Student: The target is a DUF3024 domain-containing protein from Bacteroidota: MLNLAKEFKHIISSLKILKYVNERTLFTCKVIITFYNKSTLSVKEYRFANKERKYSFHWMDKNHKMIIRWDNAEHWKNISTFPHHKHIGKNVFPTTEITLEQVLIEIEKHINRPKN

The starting nanobody, numbered sequentially along its chain, is: QVQLQESGGGLVQAGGSLRLSCAASGGTSGINEMGWFRQAPGKEREFVAASFRVVGLTYYADSVRGRFTISRDNAKNTVYLEMNSLKPEDTAVYYCAASNRTEIRIGVEEDYRFWGQGTQVTVSS

The predicted pose of the binder on its target:
């Protein structure tokens, strides 16, 4: 997860580390990323001894209202990409397994989208 | 307690390359960001590049983007700055800096608590 190939400095203003554990059999990461448009991304990622990965990337606007959440919580068994999915509003959509870098690319596109 | 030691500075001709190293020692488990600043004679110290350990972000000042690359060896607690296509304007003392803060603003010098002694880089024309 943590070797990002692309730079995102132009959209990111700060980072807040809530939790970080990187041990032989356990990885836990909780970070809040603040963007220049005042939106935030809550990053939660876990890797376990059996190599299972759990993640939640929760993107909120400046008023703390959800824009998109990507996660793999096993609540949506009928989605074609189970367990991977994303939330927009009250709806749940299929999406493949996603990395922090891919989430940041999507956010960058959103922030830099021209107004018509 | 955290000590930073730079190495790899020197004299190089314009267009050349150098690789700087910064080894961290003493109580390094809380270091969340390591990076480089530089100060040319008569100028303010300026941000060059940084690497966040936790999320693997790297970022660069605009003046060095595309020419410099920061990398990290976590096993050695060492950060590197590969400097390519060097220009006389890159002549400066280069300082390694580190932060143990849990909330870090991008490129803000005041958020870096630990500093090396600096290494001179001189780029001749």
């Amino acid at each position: 997860m943590l070797n990002l190939a692309k730079e995102f400095k132009h959209i990111i203003s700060s980072l807040k580390i809530l939790k970080y554990v990187n041990e032989r059999t356990l990885f836990t990461c909780k970070v809040i990323i603040t963007f220049y448009n005042k939106s935030t991304l809550s990053v939660k990622e876990y890797r376990f001894a059996n190599k299972e990965r759990k993640y939640s990337f929760h993107w909120m606007d400046k008023n703390h209202k959800m824009i998109i959440r990507w996660d793999n919580a096993e609540h949506w068994k009928n989605i074609s990409t189970f367990p991977h999915h994303k939330h927009i509003g009250k709806n749940v959509f299929p999406t493949t397994e996603i990395t922090l870098e891919q989430v940041l690319i999507e956010i960058e596109k959103h922030i830099n989208r021209p107004k018509n | 307690q955290v000590q930073l030691q730079e190495s790899g500075g020197g004299l190089v001709q314009a267009g050349g390359s150098l690789r700087l190293s910064c080894a961290a020692s003493g109580g390094t488990s809380g270091i969340n960001e390591m990076g480089w600043f530089r100060q040319a004679p008569g100028k303010e110290r300026e941000f060059v590049a940084a690497s966040f350990r936790v999320v693997g972000l790297t970022y660069y000042a605009d003046s060095v983007r595309g020419r410099f690359t920061i990398s990290r060896d976590n096993a050695k607690n060492t950060v590197y700055l590969e400097m390519n296509s060097l220009k006389p304007e890159d002549t400066a003392v280069y300082y390694c800096a580190a932060s143990n803060r849990t909330e870090i603003r991008i490129g803000v010098e005041e958020d870096y608590r630990f500093w090396g002694q600096g290494t001179q880089v001189t780029v001749s024309s």

Tutor: Every structure and change in binding here comes from computation, not measurement.

Student: Does I104T+R105H reduce how well the binder holds the target?

Tutor: Yes, the predicted hold is greatly reduced. In the binder's CDR3, I104 makes a backbone hydrogen bond to target L15, while R105 only grazes target S13 and S14. The variant has no reliable pose, and neither substitution can be singled out. The starting design remains the baseline.

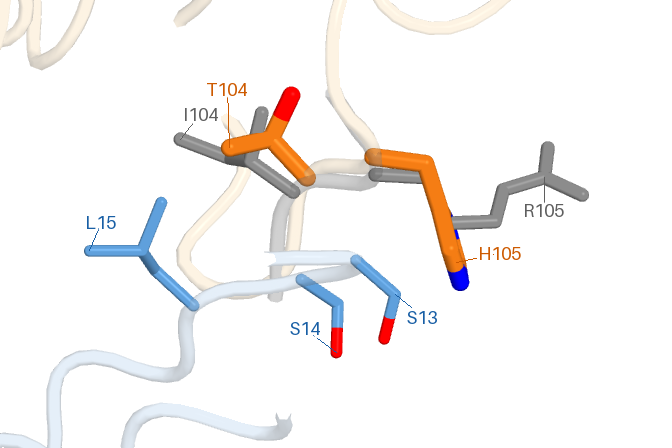
I104T+R105H near target S13, S14 and L15, with old side chains gray, new ones orange and target residues blue. Each close-up shows one of several predicted models, with close polar atoms joined by dashes; the text goes by what most predictions agree on, which may be fewer bonds.

Student: Does I106K damage the interface?

Tutor: Yes, predicted binding suffers. CDR3's I106 packs against target K9, I12 and S13 and bonds to S13 backbone to backbone. With lysine, the pose is uncertain. A positive charge may be unwelcome beside K9 and the nonpolar I12, so we keep isoleucine.

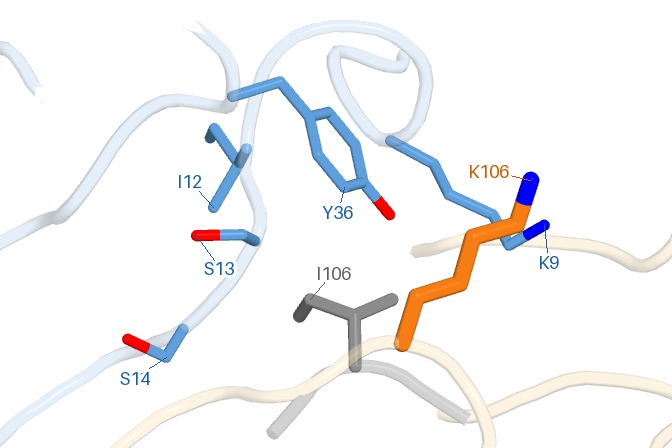
I106K laid onto the baseline's pose, near target K9, I12 and S13.

Student: Does the V55L+T58K variant hold on more tightly?

Tutor: Seemingly yes, in the model, and it becomes the baseline. In CDR2, V55 touches target V31 and L100; leucine reaches L2, I33 and L100 and adds a backbone hydrogen bond to L4. Position 58 only brushes target E7 either way. Binder G56 loses its bond to target L2, and I106 its contact with K9. The longer leucine may fill this hydrophobic patch better, though the pair shares the credit.

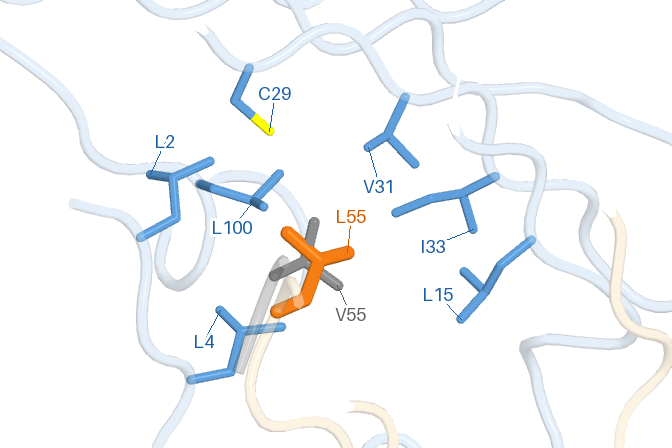
V55L among target L2, L4, V31, I33 and L100.

Student: Would F52Q+R53I be a step backward?

Tutor: No, a predicted step forward, giving a new baseline. In CDR2, F52 lies against target L15 and I17, while glutamine keeps only L15. Position 53 hardly meets target Y20 before or after. Elsewhere, binder F47 and I106 gain contact with target K9, and V54 with C29, although binder L55 loses its links to L2 and L4. The substituted residues' own contacts don't explain the gain.

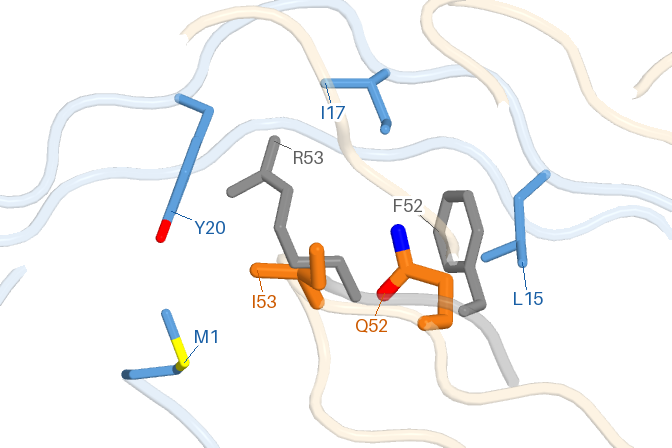
F52Q+R53I beside target L15, I17 and Y20.

Student: Does L57V weaken the binder's hold?

Tutor: Yes, the computed hold is far weaker. CDR2's L57 rests on target L4 and L15, and with valine no dependable pose emerges. Valine is also hydrophobic, but shorter and branched nearer the backbone, so it may fail to span those leucines. L57 stays.

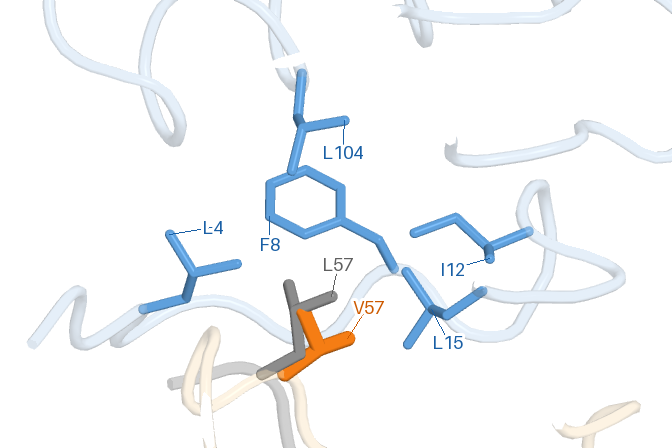
L57V near target L4, F8, I12 and L15.

Student: Can you tell me whether L55M+T102W harms the interface?

Tutor: Yes, predicted binding suffers badly. Binder L55 nestles among target L15, V31, I33 and L100, and CDR3's T102 makes a backbone hydrogen bond to target I17. The variant cannot be placed with confidence. Flexible methionine might fit the patch less well, or bulky tryptophan might disturb the backbone pairing. Both are dropped.

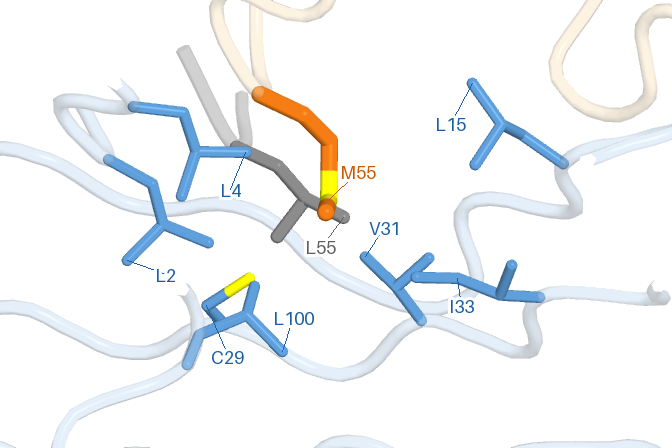
L55M near target L15, V31, I33 and L100.

Student: Does G56Y+I104H grip the target more tightly?

Tutor: Seemingly not; its modelled grip loosens sharply. Binder G56 has a backbone hydrogen bond to target L4, whereas tyrosine merely skims N22. Histidine at 104 keeps the backbone bond to target L15. Binder V54 also loses target C29, and Y60 its bond to E7. CDR2 may need glycine's small size or flexibility, but histidine could contribute to the loss. The baseline stands.

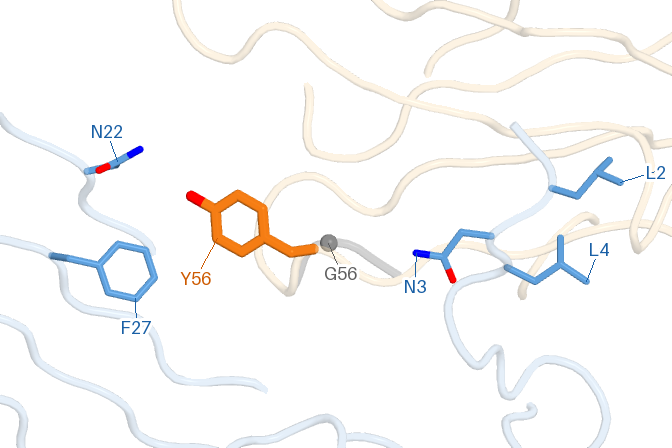
G56Y near target L2, L4 and N22.

Student: Would Y59R+I104F set this binder back?

Tutor: No, the prediction is more like standing still, so neither is adopted. Arginine at CDR2 position 59 lies against target K9, as tyrosine does. Phenylalanine at 104 keeps the backbone bond and adds packing on target L15 and I17. However, binder F47 loses target K9, and I106 loses K9 and I12. The gains and losses may cancel.

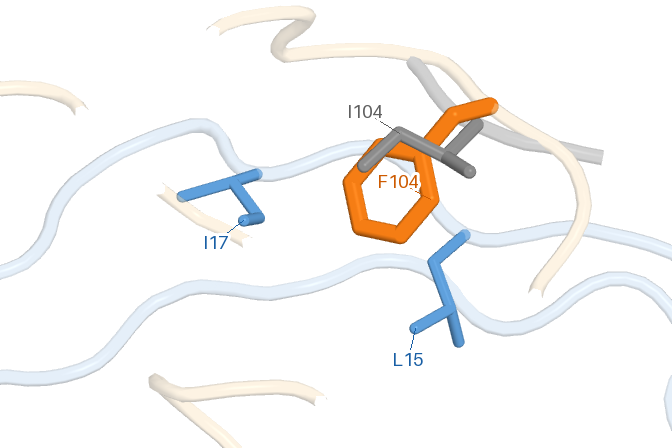
I104F beside target L15 and I17.

Student: Does N32Y reduce the hold on the target?

Tutor: No, the predicted hold becomes firmer, and this is our new baseline. In CDR1, N32 touches target I17; tyrosine keeps that contact and reaches Y20 too. Binder K58 also gains hydrogen bonds to target N3 and the backbone of L4. The aromatic ring plausibly covers this largely nonpolar surface better than a small amide does.

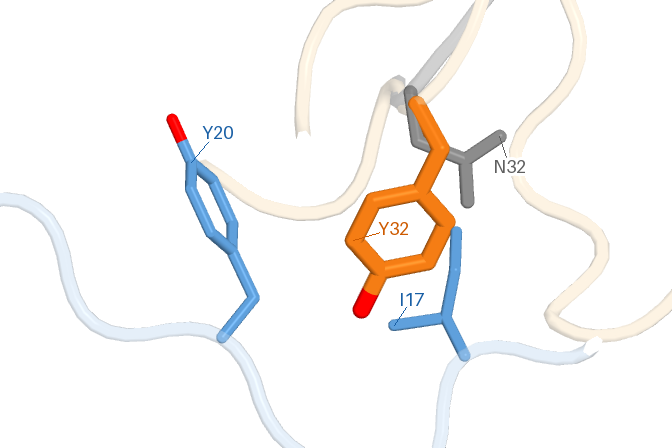
N32Y beside target I17 and Y20.

Student: Is I106N damaging to the interface?

Tutor: Yes, binding is expected to suffer greatly. Asparagine keeps isoleucine's contacts with target K9 and S13, but trades packing on I12 for hydrogen bonds to the K9 and I12 backbone. Binder L57 shifts from target L15 to I12, F47 loses K9, and K58 loses its bond to L4. As with lysine, a polar group seems a poor replacement here, even when it finds partners. I106 stays.

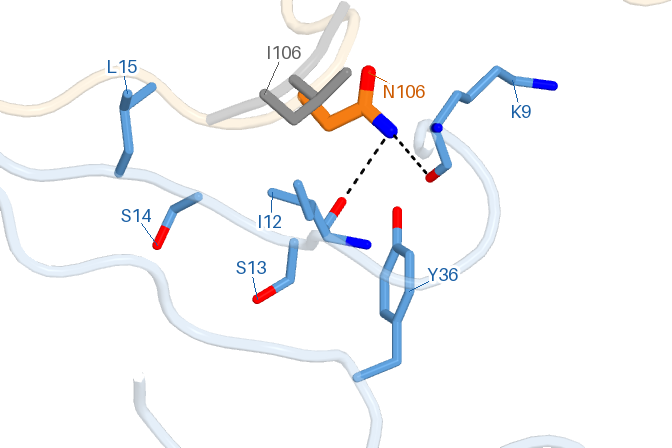
I106N near target K9, I12 and S13.

Student: Does the I53Y+Y59F variant hold on more tightly?

Tutor: Seemingly not; its computed grip stays similar, and so the baseline is unchanged. Binder position 53 still only grazes target Y20, and phenylalanine at 59 meets target K9 as tyrosine does. Target L15 gains contact with binder I106 and loses it with L55. This suggests that the Y59 hydroxyl matters little.

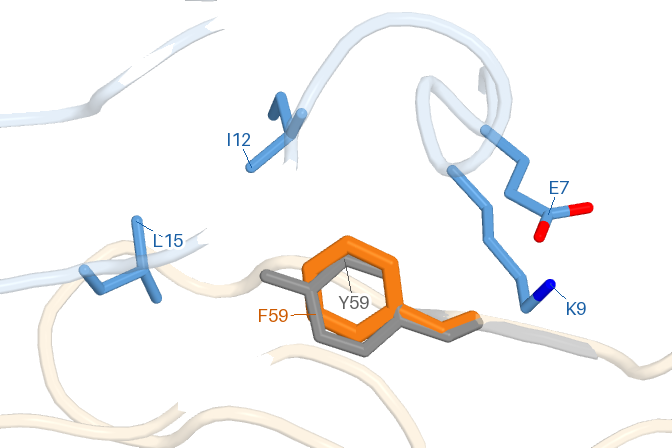
Y59F near target E7, K9 and I12.

Student: Would L55W be a step backward?

Tutor: Yes, predicted binding worsens severely. Tryptophan keeps leucine's contacts with target V31, I33 and L100, gives up L15, and adds L4, C29 and V43, plus a backbone bond to L4. But binder Y32 loses target Y20, F47 loses K9, and V54 loses C29. The large ring may win its contacts by displacing the rest of the binder, so we keep leucine.

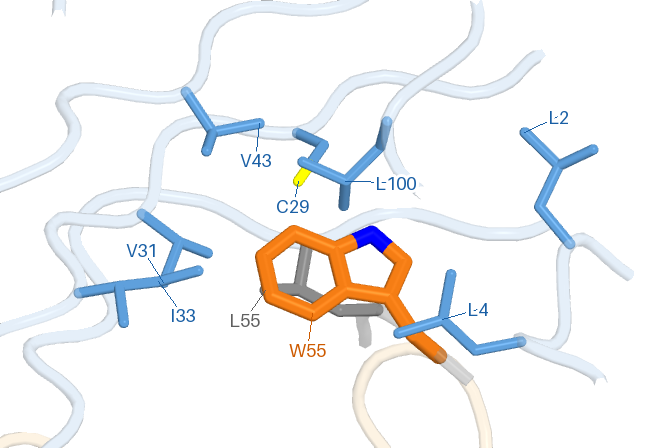
L55W among target L4, C29, V31, I33, V43 and L100.

Student: Does V54I lessen the binder's hold?

Tutor: Yes, the modelled hold falls a long way. CDR2's V54 sits against target I17, Y20 and C29. Isoleucine keeps I17 and Y20, loses C29 and forms a backbone bond to L2. Binder L55 loses target L15, while G56 and K58 lose their bonds to L4 and N3, respectively. Even an extra methyl group may push this loop out of place. Valine stays.

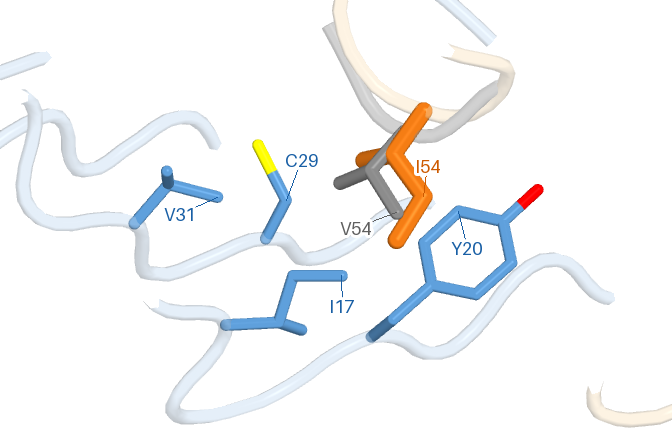
V54I near target I17, Y20 and C29.

Student: Does Y32L+Y59N hurt the interface?

Tutor: Yes, predicted binding suffers heavily. Leucine at 32 keeps target I17 but loses Y20, while asparagine at 59 still touches target K9. Binder L57 gains target F8 and I12, and T102 packs against I17, but G56 and K58 lose their hydrogen bonds to the target's N-terminal stretch. Losing either ring could be responsible, and both tyrosines are retained.

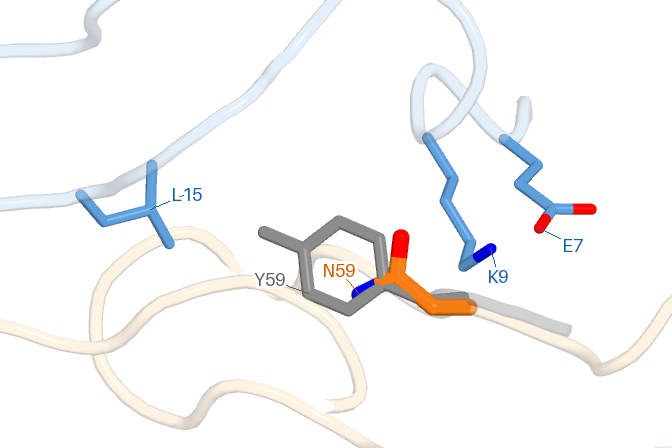
Y59N near target E7, K9 and L15.

Student: Does Y32F+I106Y hold the target more tightly?

Tutor: Seemingly not; its predicted grip is far looser, and neither substitution is kept. Phenylalanine at 32 preserves the contacts with target I17 and Y20. Tyrosine at 106 keeps only target K9, losing I12, S13 and the backbone bond. Binder L57 moves from target L15 to F8 and I12, F47 loses K9, and Y60 stops packing against E7. Poor fit at 106 is the likelier cause, though the pair leaves that unproven.

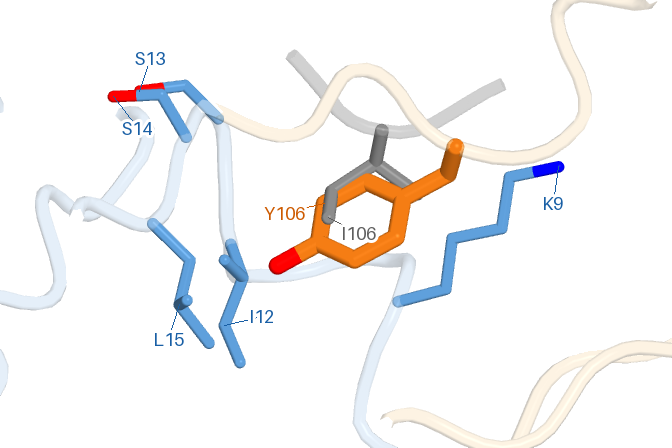
I106Y near target K9, I12 and S13.

Student: Which design is best overall?

Tutor: The one carrying N32Y+F52Q+R53I+V55L+T58K, which has a confidently modelled interface and is predicted to bind far better than the start: QVQLQESGGGLVQAGGSLRLSCAASGGTSGIYEMGWFRQAPGKEREFVAASQIVLGLKYYADSVRGRFTISRDNAKNTVYLEMNSLKPEDTAVYYCAASNRTEIRIGVEEDYRFWGQGTQVTVSS

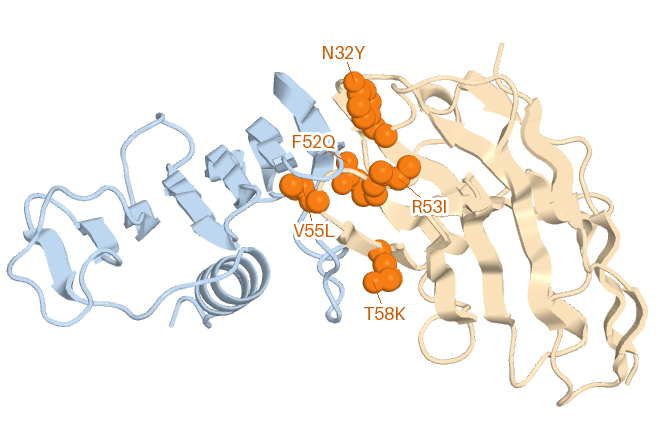
The final complex, with the target pale blue, the binder pale orange and side chains that differ from the start as orange spheres.

Student: What does this target want from a binder?

Tutor: The predictions favor closely fitted hydrophobic side chains alongside backbone pairing. In the binder's CDR2, that means valine at 54 against target I17, Y20 and C29, leucine at 55 against L15, V31, I33 and L100, and leucine at 57 against L15. Binder G56 and K58 supply hydrogen bonds near the target's N-terminus, and tyrosine at 32 covers target I17 and Y20.

In CDR3, binder positions 102, 104 and 106 pair with the backbone of target I17, L15 and S13, with isoleucine preferred at 106. The binder's framework contributes too, with Y60 and R65 engaging target E7 and F47 meeting K9. Binder positions 53 and 59 appear more tolerant, though they change only in paired substitutions.

The predictions argue against extra bulk at 54, a large ring at 55, a shorter side chain at 57, and polar or charged replacements at 106. New contacts seem to help only when the rest of the interface stays well seated.